# Substitutions in a minibinder against the Rhodococcus LppP/LprE lipoprotein

The target is the LppP/LprE lipoprotein of Rhodococcus, or possibly one domain of it.

Target sequence: MKAHVAAFLTVAAATALTGCTGSDNAAESAASPVPQAAAAAEVHSGPCLDLDSALVSDAFATLGNAPGGDPWVPGTASDAAGEDCPTLLWATAETPMGTVSSPTQVLFFHDGTYLGTATAESFADTDVVGSTDTSDSVQYRWLGEQDANCCPSGGPAVVTYSWDGSRVVMEQPLPQEMLDSYK

Starting binder sequence: MTAIDRLVELYRQYEESGSKLEKIAIRLEFRAIVQSMNLEEMDKAIERLREEFPGITDDDHQRFTLRVR

Modelled complex:
Amino acid sequence: MKAHVAAFLTVAAATALTGCTGSDNAAESAASPVPQAAAAAEVHSGPCLDLDSALVSDAFATLGNAPGGDPWVPGTASDAAGEDCPTLLWATAETPMGTVSSPTQVLFFHDGTYLGTATAESFADTDVVGSTDTSDSVQYRWLGEQDANCCPSGGPAVVTYSWDGSRVVMEQPLPQEMLDSYK
Amino acid sequence: MTAIDRLVELYRQYEESGSKLEKIAIRLEFRAIVQSMNLEEMDKAIERLREEFPGITDDDHQRFTLRVR
């Protein structure tokens, strides 16, 4: 009757004590969560894309020079930080001393790897306007025939670039009116 | 003096300058002028610069006019 309940307590206590006692090395397991959490926090403690890293500088080196013969300069970028980094990260490369009508490139990154540019050609009036874990939305504008360089009337048009598990996919075609504005 | 005449004068001053700070100031004024130009005005400016400065490189041209391709 009630004495058999004490047997359950004995089994539970023995299991707990055996686990704890037989694992003074398992007290190491309790210590492990702290070191493991610190290691995980250390891995994710800074920005998800470090613009000062060799990853980013090597990526920029592959671009060659911006129009006009000067190196591309960093513009805006993914600003996520901490434990949960987006799967698809981005940075823009801008024309130095440029206007909004000077070319921009959008660069993509995943898990410490540079994936390349969003488009083969660079375009003016290009901004990343939204991001999810696996996608980045790029807004394009373009000059109409009578527009001043400061002041595009074309667009906006948004093209979303998504990570499909192995590569970046352009979800919409580039706007034909934009492509025509460069002819 | 027209805007294009001013651009030509600024480019000449840039080529003659030995001062990095002066060259930066010249590029900034050049940029301010080209921001207010439309595509037709830019094409005229490009043509005029090529006429006035036969040795202008494509890189120099693009750097100053901020036009792609």

Every structure and every change in binding described here is a computed prediction, and none has been measured.

## The binder's helices and C-terminal tail

The first design carries D59S and R69S, and is predicted to bind much more weakly than the starting binder, which remains the parent. In the parent, binder Asp59 in helix 4 rests against target Gly68, while the terminal Arg69 only grazes target Tyr182. Both substitutions shorten a side chain and remove its charge, but the design has no reliable pose to show which matters.

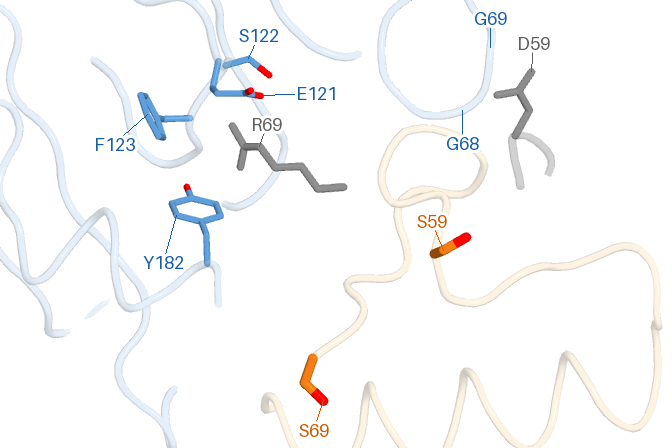
D59S and R69S, overlaid on the parent's pose near target Gly68 and Tyr182, with old side chains in gray, new ones in orange and target residues in blue. Only one of the repeated predictions is pictured each time, with dashes for its possible hydrogen bonds; the text follows the consensus of the predictions, so the two can differ.

With Q62F and R63Y, both in helix 4, computed binding is essentially unchanged and the parent stays. Binder Gln62 lies against target Pro67, Gln62 and Arg63 both hydrogen-bond to the backbone of target Gly68, and Arg63 forms a salt bridge with target Asp70. Neither aromatic replacement keeps a steady contact, the pose shifts, and binder Asp59 also leaves the target. The contacts do not explain why these losses cost so little.

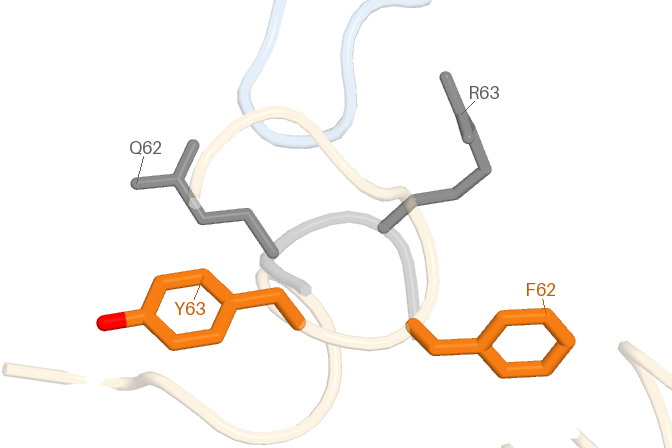
R63Y and Q62F, with the old binder superposed on the new pose and no target residue near enough to draw.

Together, R31M and N38T are expected to hurt and are not kept. Binder Arg31 in helix 2 donates a hydrogen bond to the backbone of target Gly98, and the binder's loop residue Asn38 lies against target Gln146 and Asp147. Methionine cannot donate that bond, and threonine changes the shape of the loop residue. With the pose uncertain, either could be responsible.

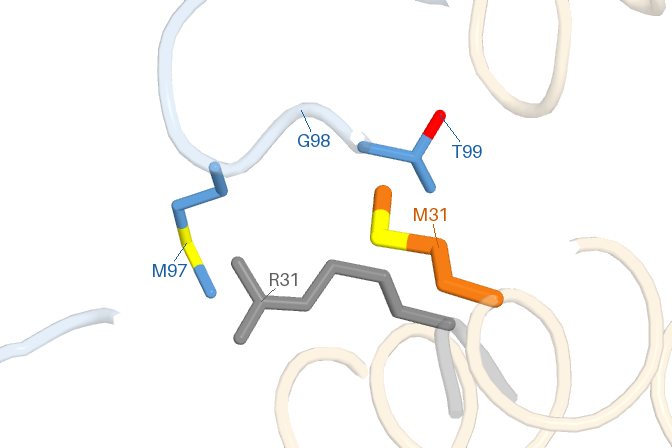
R31M beside target Met97, Gly98 and Thr99.

Pairing R63Y with R69E sends computed binding sharply down, so the parent stands. Tyrosine cannot reproduce the salt bridge from binder Arg63 to target Asp70, glutamate reverses the charge at the binder's terminal position, and no dependable pose emerges. Because R63Y is tolerated alongside Q62F, suspicion falls on R69E, although neither is tested alone.

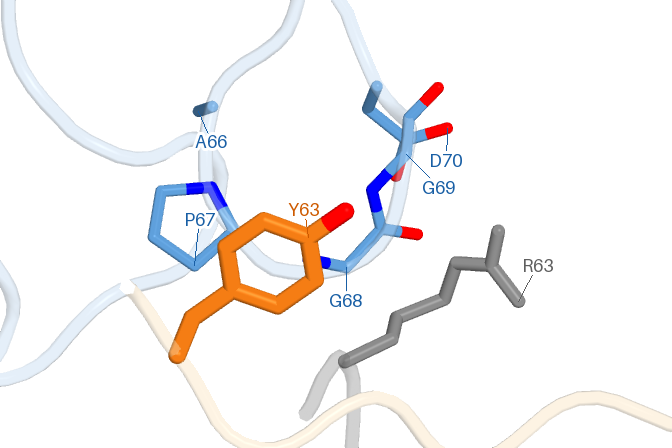
R63Y, placed on the parent's pose beside target Pro67, Gly68 and Asp70.

The design with L28Y and R31Y is predicted to bind far more weakly and is discarded. In the parent, binder Leu28 makes a hydrophobic contact with target Met97, and binder Arg31, one helical turn along, bonds to the backbone of target Gly98. Two large rings may crowd this target loop, but the pose is too uncertain to confirm it.

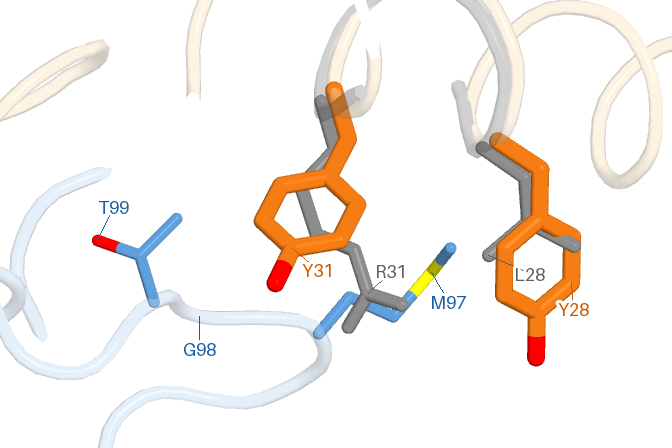
R31Y and L28Y, placed on the parent's pose beside target Met97, Gly98 and Thr99.

## Around target Asn149 and Pro67

With K20E and T65G, computed binding goes up by a large margin, and this design becomes the parent. Binder position 20 in helix 2 has no stable target contact before or after, and the new Gly65, in the tail, only brushes target Asn149. The gains lie elsewhere: binder Gln35 now hydrogen-bonds to target Asn149, binder Met42 packs against that same residue, and binder Arg69 meets target Lys183, while binder Val34 loses its backbone bond to Asn149. Glycine may let the tail settle differently, or the charge reversal may suit an acidic target; the two effects cannot be separated.

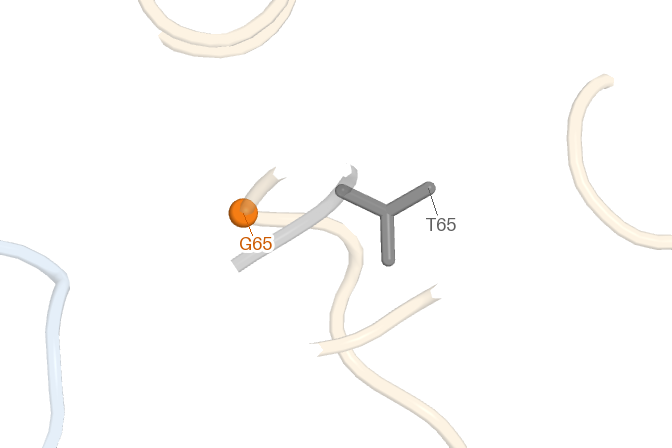
T65G, with no target residue near enough to draw.

Adding S36M and Q62R is expected to help, and both pass into the parent. Binder Ser36, at the end of helix 2, skims target Ala148, and methionine extends this light contact to target Cys150. Binder Arg62 lies against target Pro67, as the glutamine did. A little more nonpolar surface or the added positive charge could contribute, but such small contact changes do not clearly explain the gain.

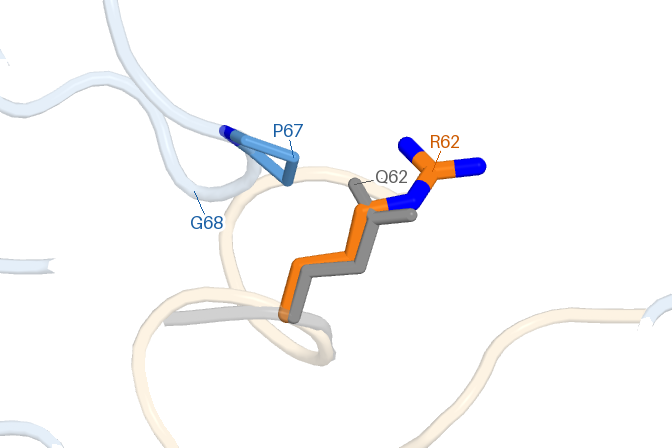
Q62R beside target Pro67 and Gly68.

D59T and R62M leave computed binding about where it was, and the parent is retained. Binder Thr59 sits against target Gly68 as aspartate does, and binder Met62 replaces arginine against target Pro67. These helix 4 positions appear to supply surface contact, with little need for their particular charges.

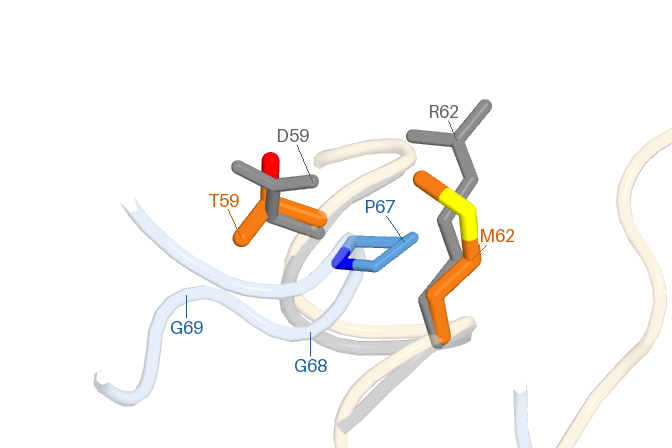
D59T and R62M beside target Pro67, Gly68 and Gly69.

## The target's Met97 loop and Leu143–Tyr182 surface

A design bearing R31K and R69V is predicted to bind much more weakly and goes no further. In the current parent, binder Arg31 lies along target Met97 and hydrogen-bonds to its backbone and to target Ser102. Lysine keeps the backbone bond, loses the one to Ser102 and packs against target Thr99 instead, while binder Ile24 also leaves Met97. In the tail, binder Arg69 spans target Tyr182 and Lys183, but the shorter valine touches only Lys183. Either site could account for the drop.

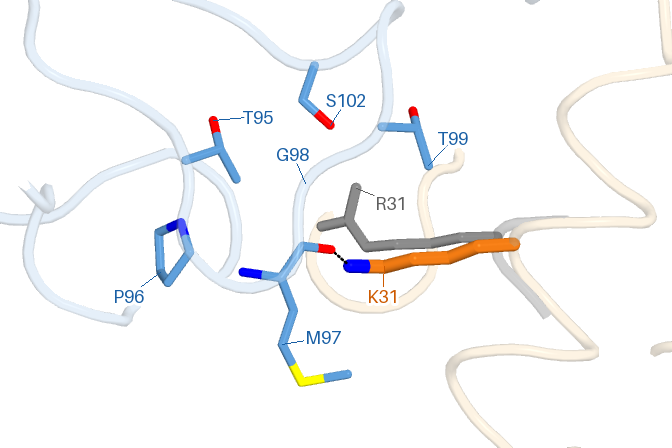
R31K among target Met97, Gly98, Thr99 and Ser102.

R27K with M42N is expected to hurt badly, and neither is adopted. Binder Arg27 in helix 2 pairs with target Asp70 and lies against target Met97; lysine, despite sharing its charge, does neither. Binder Asn42 in helix 3 likewise gives up the methionine's packing against target Asn149. The contact of binder Ile24 with Met97 and the side-chain bond of binder Gln35 to Asn149 also disappear. New bonds from binder Val34 to Asn149 and from binder Arg69 to the target Lys183 backbone evidently do not compensate.

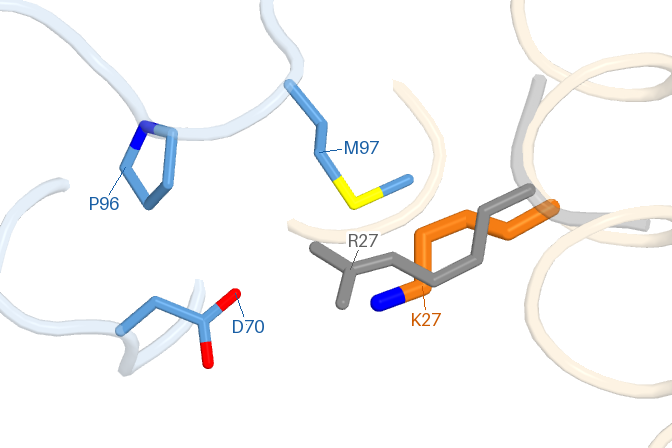
R27K beside target Asp70, Pro96 and Met97.

Computed binding falls steeply with R67S and R69I, leaving the parent in place. Binder Arg67 stretches across target Leu143 and Tyr182, whereas serine holds no steady contact. Binder Ile69 keeps target Tyr182 but loses Lys183. Farther away, binder Gln35 loses its hydrogen bonds to target Thr99, Ser101 and Asn149, although binder Arg31 and Val34 gain contacts nearby. The long tail side chains may therefore help to seat helix 2 as well.

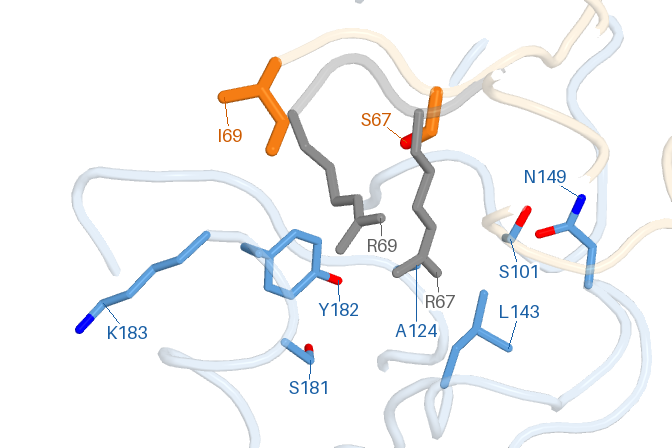
R67S and R69I near target Leu143, Tyr182 and Lys183.

L39F and R62K make no appreciable difference to predicted binding and are not carried forward. Binder Phe39 in helix 3 keeps the leucine's contact with target Leu143 and also reaches target Glu145, while binder Lys62 stays against target Pro67. The ring's extra contact may be offset, since binder Gln35 loses its side-chain bond to target Asn149 and binder Arg67 leaves target Tyr182.

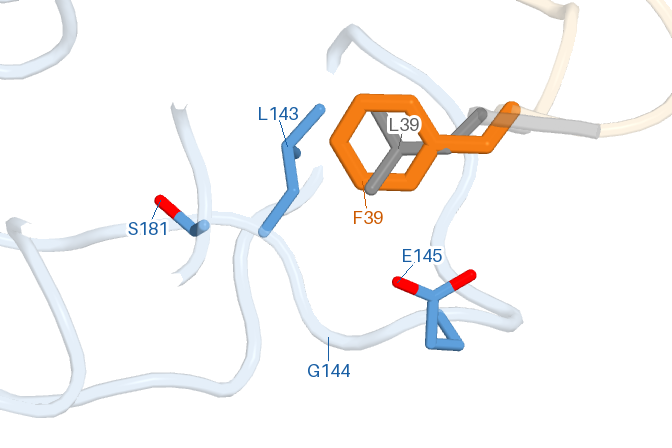
L39F beside target Leu143, Gly144 and Glu145.

The design combining R31M and K44E is predicted to bind more tightly and becomes the parent. Binder Met31 trades the arginine's hydrogen bonds to target Met97 and Ser102 for packing against target Gly98 and Thr99. Binder position 44 in helix 3 makes no lasting target contact in either form. Binder Asp59 and Arg69 gain bonds to the backbones of target Gly68 and Lys183, respectively, while binder Arg27 loses its salt bridge to target Asp70. A flexible nonpolar side chain seems to fit position 31, but R31M also appears in the earlier design with N38T, predicted to be weaker, so its partner or the parent matters.

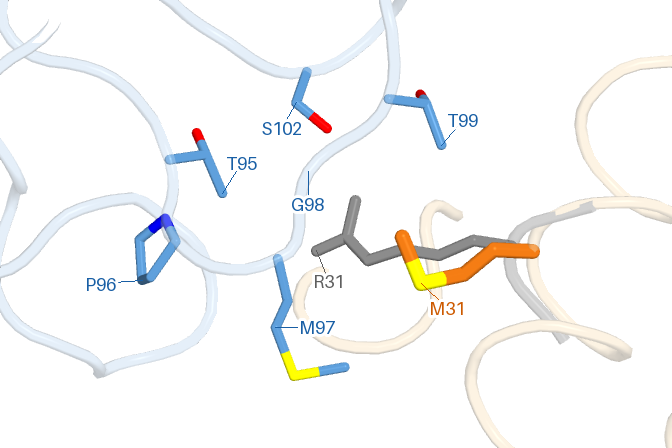
R31M among target Met97, Gly98, Thr99 and Ser102.

## The target's Thr99–Cys150 site and its flanks

Q35L and R67L lower computed binding, so the parent is kept. Binder Leu35 preserves the packing against target Thr99 and Cys150 and the backbone bonds to target Asn149 and Cys150, but it cannot make the glutamine's side-chain bonds to target Thr99, Ser101 and Asn149. Binder Leu67 retains target Tyr182, yet loses Leu143 and the salt bridge that Arg67 makes with target Asp125 in this parent. At both positions, packing alone seems a poor replacement for a polar tip.

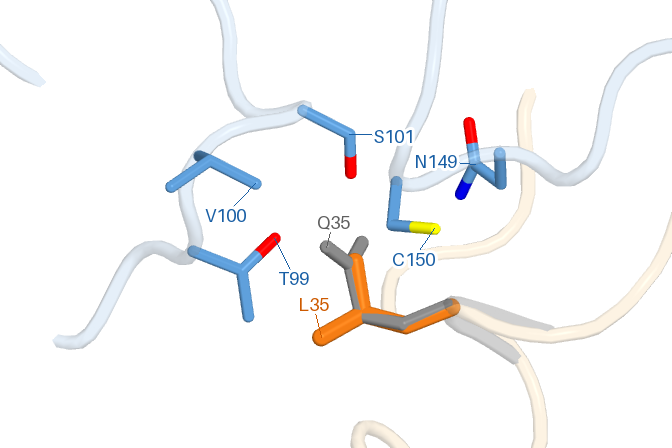
Q35L among target Thr99, Ser101, Asn149 and Cys150.

With M37F and R67E, the binder is predicted to bind far more weakly, and the pair is dropped. Binder position 37 bonds to target Asn149 through the backbone, which phenylalanine preserves. Binder Glu67, however, loses the arginine's hold on target Asp125, Leu143 and Tyr182, plausibly because Asp125 repels it. Hydrogen bonds from binder Gln35, Asp59 and Arg69 to target Asn149, Gly68 and Lys183, respectively, also go. The charge reversal is the likelier cause, though it is not isolated.

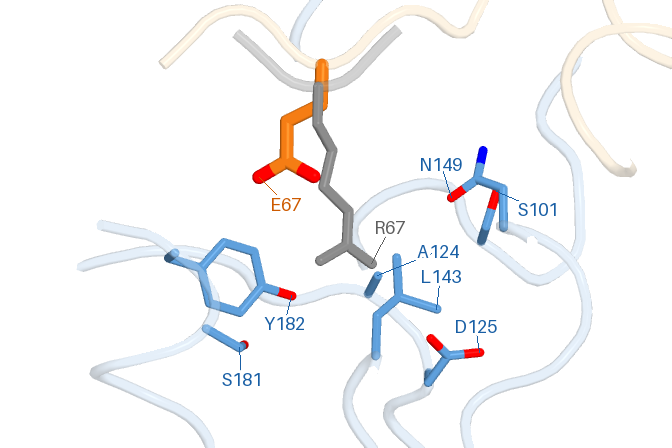
R67E near target Asp125, Leu143 and Tyr182.

R27Q and R62K are expected neither to help nor to hurt, and the parent is unchanged. Binder Gln27 still lies against target Met97, and binder Lys62 against target Pro67. Arg27 has no salt bridge in this parent, which may explain why its charge is dispensable. Unlike the earlier lysine, glutamine keeps the packing.

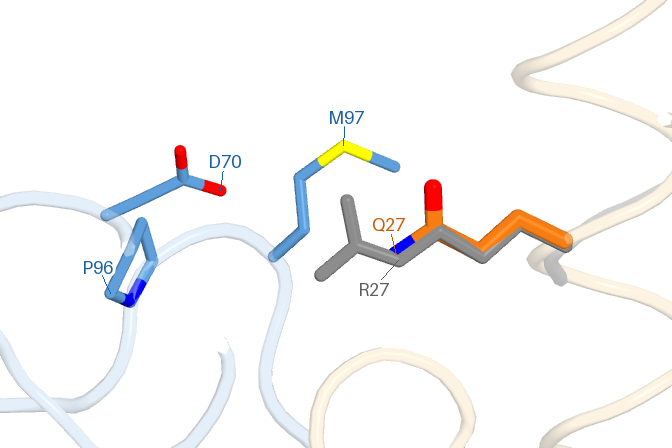
R27Q beside target Asp70, Pro96 and Met97.

Computed binding goes down with Q35A and R63L, which are not retained. Binder Ala35 keeps its backbone bonds to target Asn149 and Cys150 but none of the glutamine's side-chain contacts. Binder Leu63 lies against target Pro67 and Gly68, without the arginine's bond to the Gly68 backbone or its salt bridge to target Asp70. Smaller rearrangements follow at binder Arg27, Met31, Val34 and Asp59. Since Arg63 can be replaced without a predicted penalty in the Q62F and R63Y design, Gln35 may be the greater loss.

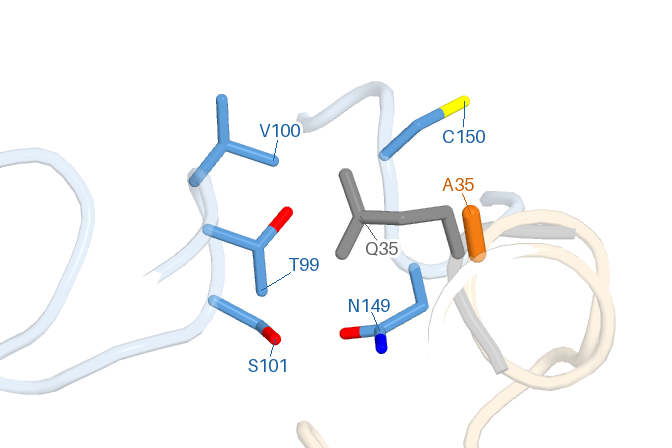
Q35A among target Thr99, Ser101, Asn149 and Cys150.

## What the target asks of a binder

The best design overall carries K20E, R31M, S36M, K44E, Q62R and T65G. It is predicted to bind far more tightly than the starting binder, and its modelled interface is confident.

Final binder sequence: MTAIDRLVELYRQYEESGSELEKIAIRLEFMAIVQMMNLEEMDEAIERLREEFPGITDDDHRRFGLRVR

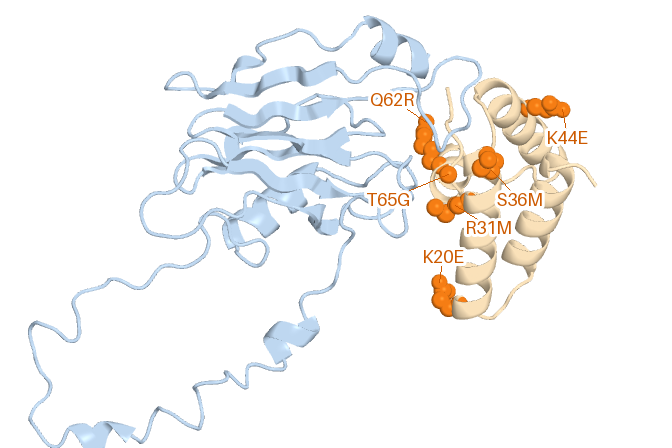
The final complex, with the target in pale blue, the binder in pale orange and side chains that differ from the start as orange spheres.

Because the substitutions come in pairs, preferences at single positions are inferences. The predictions favor glutamine at binder position 35, where its amide bonds to target Thr99, Ser101 and Asn149, supported by backbone bonds from binder positions 35 and 37 and by packing from binder Met42 and Leu39. They also favor arginine at both tail positions: binder Arg67 combines a salt bridge to target Asp125 with packing on Leu143 and Tyr182, and binder Arg69 reaches target Tyr182 and Lys183. Every design that replaces Gln35, Arg67 or Arg69 is predicted to bind more weakly.

Along the target's Met97 loop, the favored surface is largely nonpolar, formed by binder Ile24, Leu28 and Met31, with arginine or glutamine at position 27. Helix 4 is more permissive: arginine, lysine or methionine serves at binder position 62 against target Pro67, and aspartate or threonine at position 59, while binder Arg63 pairs with target Asp70. Binder Glu20, Met36, Glu44 and Gly65 accompany predicted gains despite little or no direct contact.

The predictions argue against shorter or acidic side chains at binder positions 67 and 69, nonpolar replacements for Gln35, tyrosines at 28 and 31 together, and substitutions that give up the packing against target Met97 and Asn149.